# Antibody variants against an AraC family regulator

The target is an AraC family transcriptional regulator from Fusicatenibacter, possibly a single domain of it.

Target sequence: MIQDLAPKTESDDTPRKIMAYINEHYGDSSLSVTSASEAFSMSSSYLSTYFKKHLDVTFSKYLEGLRIEKACELIRNSDLNIEAIAAEVGYTNSLSFRRAFKKVMGMPPSSYR

Starting antibody Fv, each chain numbered sequentially: VH: QVQLQQPGSELVRPGASVKLSCKASGYDITGFALHWVKQRPGQGLEWIGNILLVGGDTNYNEKFKRKATLTVDTSSNTAYMELSSLTSEDSAVYFCTVIAEDYWGQGTSVTVSS VL: DVVMTQTPLSLPVSLGDQASISCRSSQSLLDSDGENWLHWYLQKPGQSPKLLIYKASNRASGVPDRFSGSGSGTDFTLKISRVEAEDLGVYFCSQNLNSHPTFGGGTKLEIK

This is the structural model for those sequences.
């Protein structure tokens, strides 16, 4: 158990810090529960449970929603093509991006151009 | 079971505003876009807009940009649509929906009457 | 806006009949991945729409196999091989590929 490695504070800001970390690093295609757990000195399963318990959303679902939200901003505010947008928001290829976009939005990215 | 709960009806006066709620129960909707759809009696459906629940980013049908305002309160799993400057053209049933998962609220019937 | 034109507007049938509903789009609904972003919904009186067919030809969960969708690009068809009483209501096609979602005007399936 790695609880002893995660310092306690009076207000326990750890969930907010994990959220801020995701908000800063969403564009990094390697961001995962694993890489975030290493940054916070937690096991992946502990970080997942801790995040869900305190923020009422899974790490992966939050990251996906955030990436798609940022993609919508880019679609509206830039001339980037879909492959460039996918890379900018952290997807390694446009197929994965289009699948995530459809999953979150219920429609393909073209509905926003 | 997943439910999107909407109040059944609202009776409002011309020129007023109304704020319609859509509360998710049995399911966390934070990872999805929530869409709003208008249906006038005996007529087809019109898409109003959506809101991405993770950060509150909104997208609007141009026709509704000055009519509707979409917000979300993630702590209560409740989305809102405020309709302003109501006229008889706004009398309709308004649905909230997570299109990606085919979840639909039961609709709120808004009647604008003097 | 992408215009969705449904025919017929009203389709009277006897139970057990085959029914066929047409939907035409003013723009192609075929995306770069080869998928058609055309969907069919059924709305019964006093209820919300329910998805029947997604991406032109795929039945949604729980939809009987007497429902089938076909077509590509701009022309699409919904068929019901043997109409049952539970199938009565208004059918809408919708697209969500281009611009924002738009819907057909509806086809009312009703008893003769």

All structures and binding outcomes here are computed predictions, and none has been measured.

## 1. Light chain position 99

What does threonine in place of light Ser99 do?

Prediction: The substitution is neutral, so the starting design remains the current lead. Both residues only graze the target around Ser111, which may leave the added methyl group little to do.

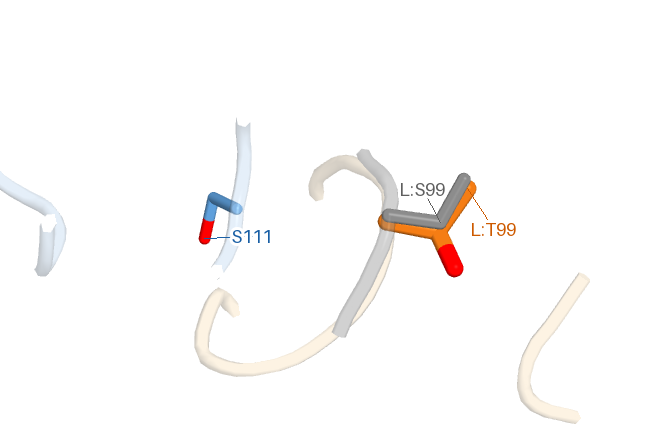
Threonine in place of light Ser99 near target Ser111, with the old side chain gray, the new one orange and the target blue. The close-ups each come from a single predicted structure, whose polar contacts are dashed; the text follows the consensus of the predictions, so the two can differ.

## 2. Light chain positions 31 and 97

What happens with glycine in place of light Asp31 and phenylalanine in place of light Leu97?

Prediction: The pair is strongly deleterious and is dropped. In the current lead, Asp31 forms a salt bridge with target Lys102, and the Leu97 backbone hydrogen-bonds to target Ser110 and Ser111. Glycine cannot supply that charge, but the variant has no reliable modelled position on the target, so the cause is uncertain.

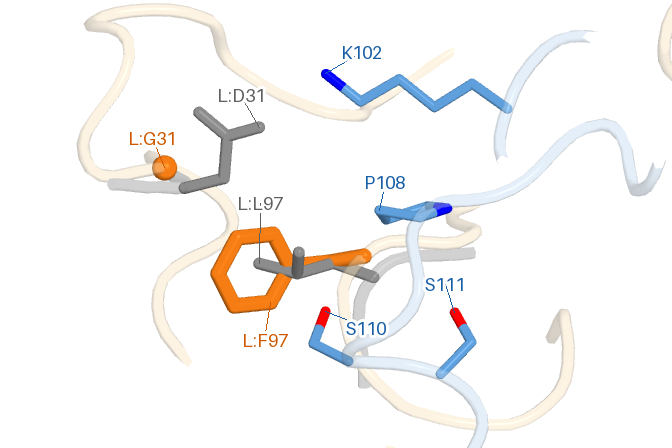
Light Gly31 and Phe97 overlaid on the earlier pose, with target Lys102, Pro108, Ser110 and Ser111.

## 3. Heavy chain position 52

How does tryptophan in place of heavy Leu52 fare?

Prediction: It is strongly deleterious, and leucine stays. Leu52 rests against target Ile68, Glu69 and Met105. The variant cannot be placed with confidence, perhaps because the broad indole ring overfills this space.

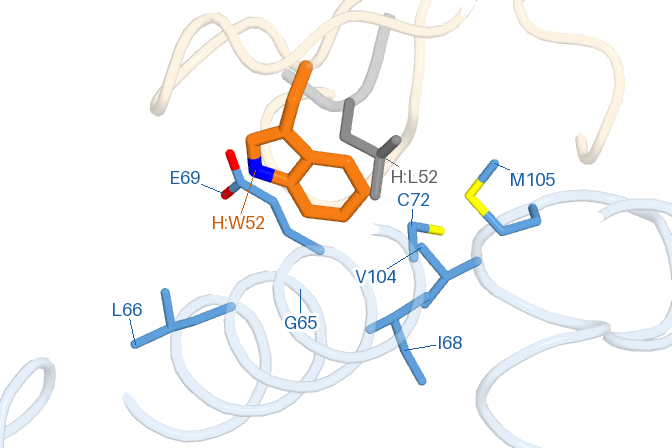
Tryptophan in place of heavy Leu52, near target Ile68, Glu69 and Met105.

## 4. Heavy chain position 30

What follows from isoleucine in place of heavy Thr30?

Prediction: This substitution is beneficial, and the variant becomes the current lead. Both residues lie against target Val57. Isoleucine keeps threonine's branching but has no hydroxyl, which probably suits this nonpolar neighbor better.

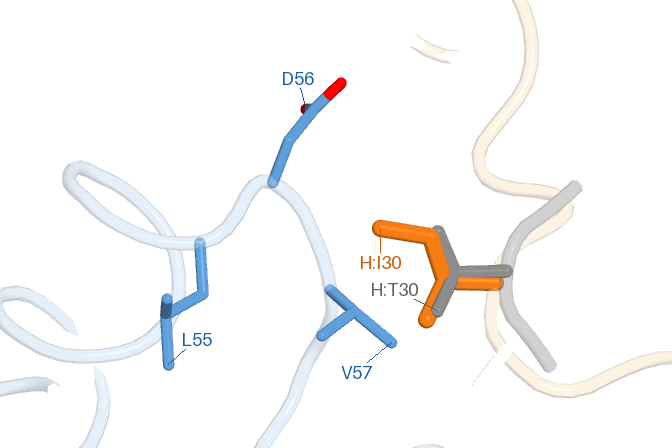
Isoleucine in place of heavy Thr30, beside target Leu55, Asp56 and Val57.

## 5. Heavy chain position 57, light chain positions 96 and 97

What about tyrosine in place of heavy Asp57, serine in place of light Asn96 and phenylalanine in place of light Leu97?

Prediction: The combination is beneficial, and all three carry forward. Asp57 forms a salt bridge with target Arg76 but sits near the like charge of target Glu73. Tyrosine plausibly relieves that repulsion, hydrogen-bonds to Arg76 and spreads across target Glu69, Cys72 and Glu73.

Light Ser96 keeps the bond to the target Gly106 backbone while giving up target Met107 and Ser111. Light Phe97 adds packing against target Pro108. No substitution can take sole credit, though phenylalanine's acceptance here casts suspicion on the glycine in variant 2.

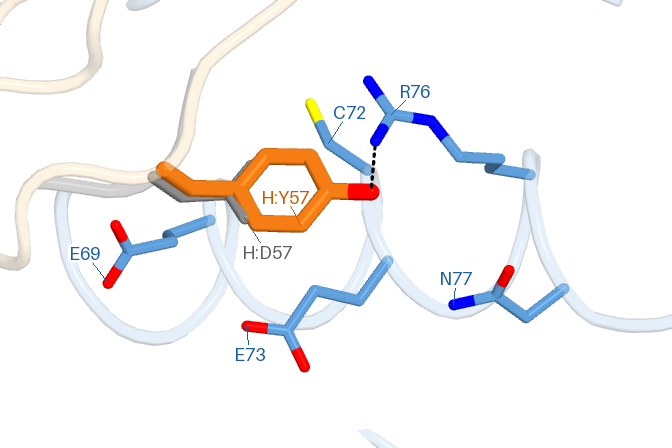
Tyrosine in place of heavy Asp57, with target Glu69, Cys72, Glu73 and Arg76.

## 6. Heavy chain positions 27 and 55, light chain position 96

What comes of serine in place of heavy Tyr27, glutamine in place of heavy Gly55 and asparagine in place of light Ser96?

Prediction: The set is strongly deleterious and is discarded. Ser27 loses tyrosine's packing with target Lys52 and Thr58. Gln55 reaches target Leu66, but neighboring heavy Val54 loses target Glu69, hinting at a disturbed loop. Light Asn96 regains target Met107 and Ser111, so added contacts are no guarantee of a better prediction.

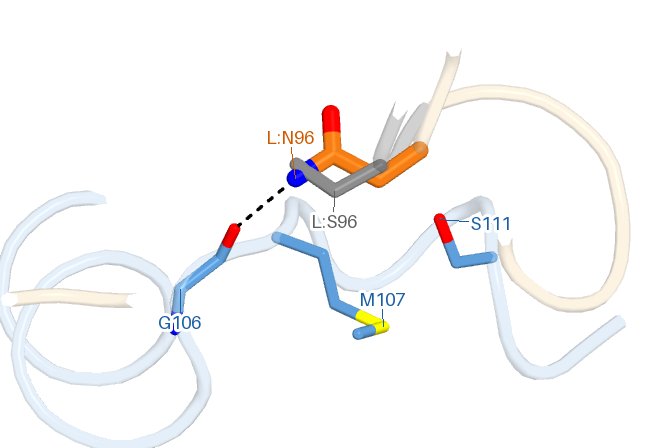
Asparagine in place of light Ser96, with target Gly106, Met107 and Ser111.

## 7. Heavy chain positions 29 and 58

What is the effect of valine in place of heavy Ile29 and serine in place of heavy Thr58?

Prediction: Together they are beneficial, giving a new current lead. Position 29 has no lasting target contact in either form, and position 58 keeps its backbone hydrogen bond to target Arg76. Heavy Asp28 gains a backbone bond to target Asp56, so the smaller side chains may help indirectly by letting the loops settle.

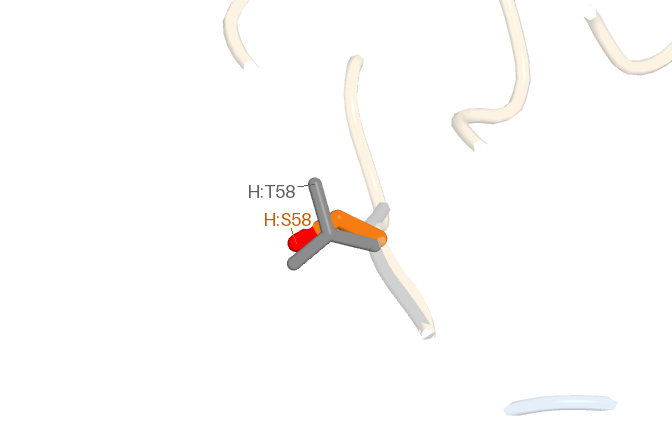
Close-up of serine in place of heavy Thr58, with no target residue near enough to be drawn.

## 8. Heavy chain positions 30, 55 and 57

How do alanine in place of heavy Ile30, tyrosine in place of heavy Gly55 and isoleucine in place of heavy Tyr57 perform?

Prediction: They are strongly deleterious together, and none is kept. Ala30 retains target Val57 but loses target Tyr62, which Ile30 reaches in the current lead. Tyr55 trades glycine's backbone bond to target Glu69 for contacts around target Tyr62, Gly65 and Leu66. Ile57 keeps only packing with Glu69, and its side chain cannot hydrogen-bond to target Arg76. Any of these could contribute.

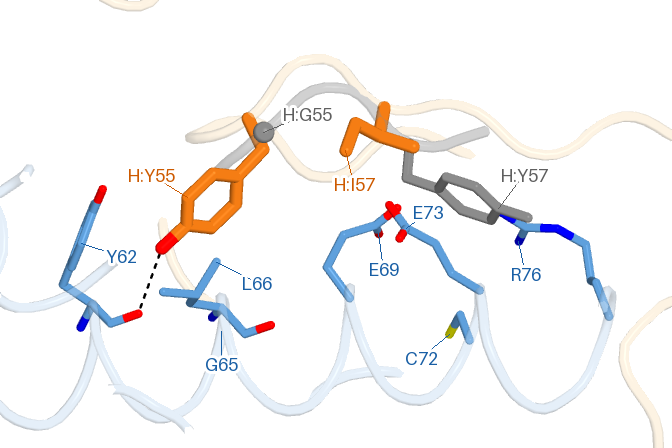
Heavy Tyr55 and Ile57 replacing glycine and tyrosine, with target Tyr62, Leu66, Glu69 and Arg76.

## 9. Heavy chain position 32, light chain position 98

What happens with tyrosine in place of heavy Phe32 and threonine in place of light Asn98?

Prediction: The outcome is neutral, leaving the current lead unchanged. Either aromatic ring lies against target Lys61 and Lys103, and the hydroxyl adds no new bond. Light position 98 stays at the fringe, near target Met107.

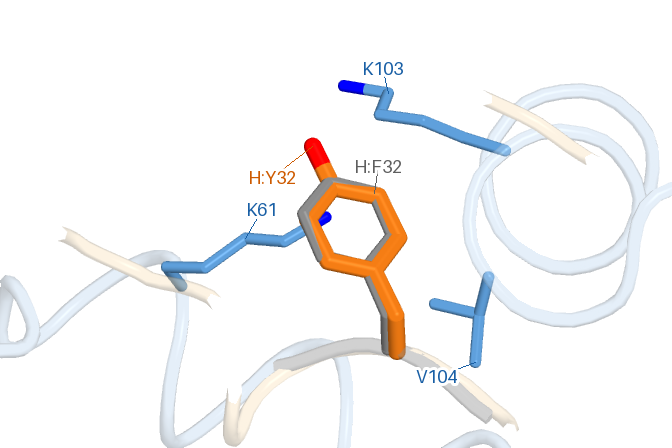
Tyrosine in place of heavy Phe32, with target Lys61, Lys103 and Val104.

## 10. Heavy chain positions 33, 52 and 56

What follows from histidine in place of heavy Ala33, methionine in place of heavy Leu52 and lysine in place of heavy Gly56?

Prediction: This variant is strongly deleterious and is set aside. His33 loses alanine's backbone bond to target Val104, and Met52 loses leucine's packing with target Met105. Lys56 gives up glycine's backbone bond to target Glu69 and forms no salt bridge, despite the opposite charge. Larger side chains may prevent the close approach that backbone bonds need.

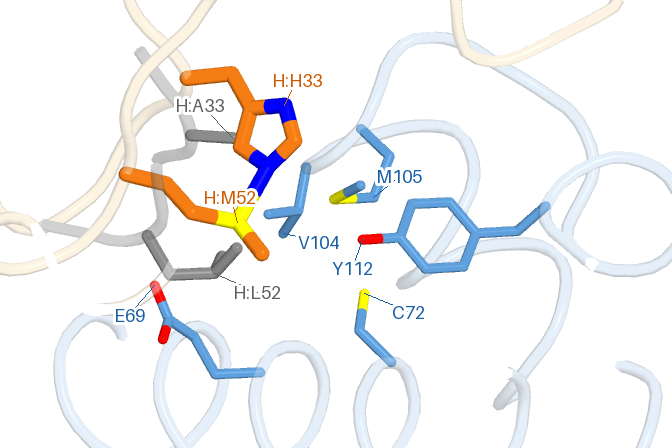
Heavy His33 and Met52 replacing alanine and leucine, with target Glu69, Val104 and Met105.

## 11. Heavy chain positions 30 and 52, light chain position 32

What about proline in place of heavy Ile30, valine in place of heavy Leu52 and leucine in place of light Ser32?

Prediction: The combination is neutral and is not adopted. Pro30 keeps target Val57 but loses target Tyr62. Val52 preserves packing with target Glu69 and Met105, suggesting that a compact branched residue suffices. Light Leu32 meets target Ser110, whereas serine only skims target Arg98. Small gains and losses may cancel.

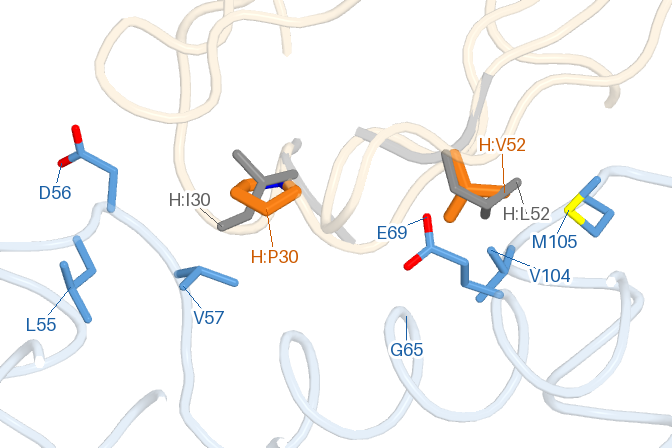
Heavy Pro30 and Val52 replacing isoleucine and leucine, with target Val57, Glu69 and Met105.

## 12. Heavy chain positions 27 and 58

What do threonine in place of heavy Tyr27 and aspartate in place of heavy Ser58 do?

Prediction: They are neutral, and the current lead stands. Thr27 gives up tyrosine's packing with target Lys52, Asp56, Val57 and Thr58, so the ring seems dispensable and may not explain variant 6. Heavy Asp58 keeps the backbone bond to target Arg76 without adding a salt bridge.

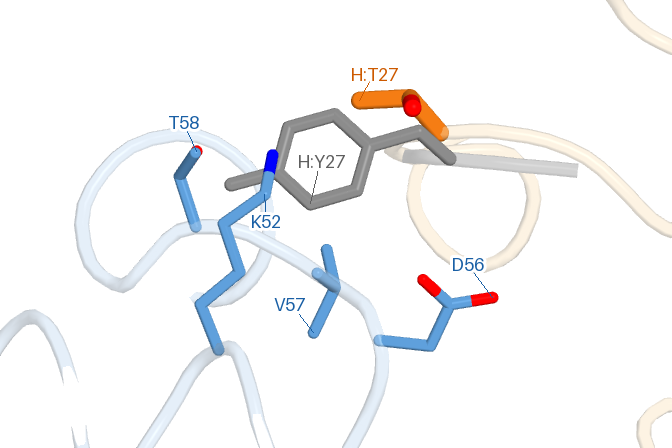
Threonine in place of heavy Tyr27, with target Lys52, Asp56, Val57 and Thr58.

## 13. Heavy chain positions 59 and 100, light chain position 37

How do alanine in place of heavy Asn59, tyrosine in place of heavy Ala100 and tyrosine in place of light Trp37 fare?

Prediction: The set is strongly deleterious and is not retained. Ala59 touches target Tyr112 but loses the hydrogen bond to target Arg76. Tyr100 presses against target Lys103 and Gly106, which alanine only brushes. Light Tyr37 hydrogen-bonds to target Lys102 but loses tryptophan's contact with target Gly106 and Met107. Salt bridges from light Asp33 to target Arg98 and light Glu35 to Lys102 also vanish, suggesting wider disruption.

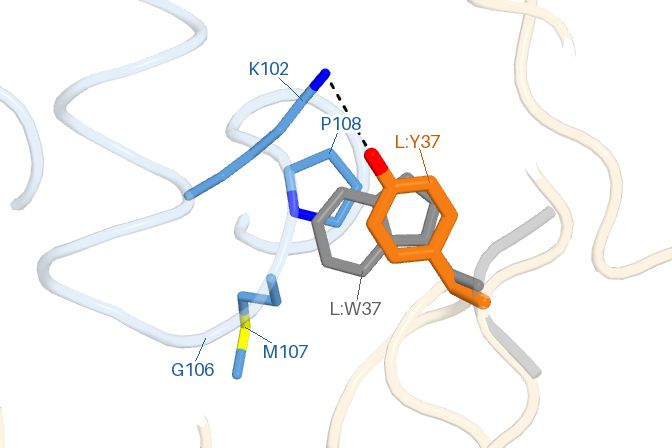
Tyrosine in place of light Trp37, with target Lys102, Gly106, Met107 and Pro108.

## 14. Heavy chain position 57, light chain position 97

What comes of serine in place of heavy Tyr57 and leucine in place of light Phe97?

Prediction: The pair is neutral, so both aromatics stay. Ser57 packs less widely but hydrogen-bonds to target Glu73 and Arg76, suggesting that an uncharged polar group matters more than a ring. Leu97 exchanges packing with target Pro108 for backbone bonds to target Ser110 and Ser111. Light Asp31 also loses its salt bridge to target Lys102, so losing that bridge may not alone explain variant 2.

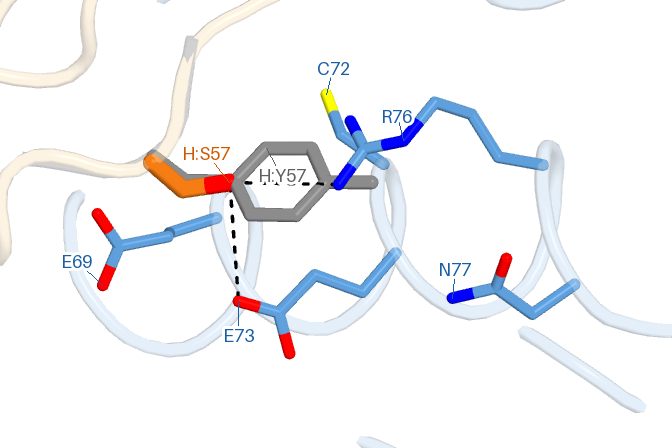
Serine in place of heavy Tyr57, with target Glu69, Cys72, Glu73 and Arg76.

## 15. Light chain position 32

What is the effect of lysine in place of light Ser32?

Prediction: It is neutral, and serine stays. Lysine lies along target Arg98, which serine scarcely reaches, but their like charges may offset the added packing.

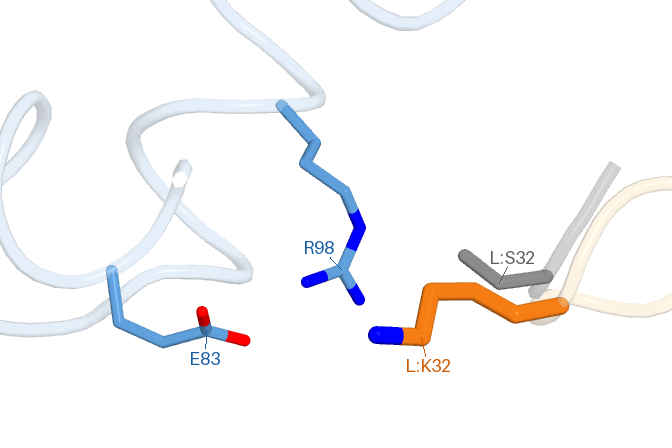
Lysine in place of light Ser32, with target Glu83 and Arg98.

## The final design and what the target favors

Variant 7 is the best overall, predicted to be strongly beneficial relative to the start, with a confidently modelled interface. It carries heavy Val29, Ile30, Tyr57 and Ser58, and light Ser96 and Phe97.

Final sequence: VH: QVQLQQPGSELVRPGASVKLSCKASGYDVIGFALHWVKQRPGQGLEWIGNILLVGGYSNYNEKFKRKATLTVDTSSNTAYMELSSLTSEDSAVYFCTVIAEDYWGQGTSVTVSS VL: DVVMTQTPLSLPVSLGDQASISCRSSQSLLDSDGENWLHWYLQKPGQSPKLLIYKASNRASGVPDRFSGSGSGTDFTLKISRVEAEDLGVYFCSQSFNSHPTFGGGTKLEIK

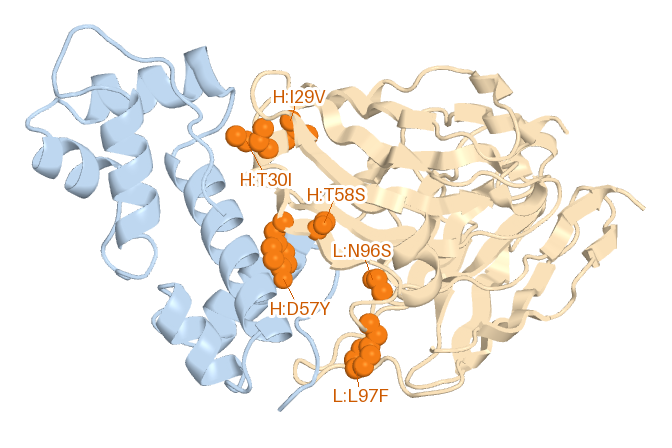
The final complex, with the target pale blue, the binder pale orange and side chains that differ from the start as orange spheres.

On the heavy chain, the predictions favor a nonpolar residue at 30 against target Val57, and a compact branched one at 52 against target Met105. Heavy 57 suits an uncharged hydrogen-bonding side chain facing target Glu73 and Arg76, with heavy Asn59 also bonding to Arg76. Small residues at heavy 33, 55 and 56 appear to preserve backbone bonds to target Val104 and Glu69.

On the light chain, the favored designs keep acidic residues at 31, 33 and 35 facing target Arg98 and Lys102, Trp37 over target Gly106 to Pro108, and Ser96 bonded to Gly106.

The predictions argue against tryptophan at heavy 52. More tentatively, since these substitutions come only in combinations, they disfavor enlarging heavy 33, 55, 56 or 100, and replacing heavy Asn59, light Asp31 or light Trp37.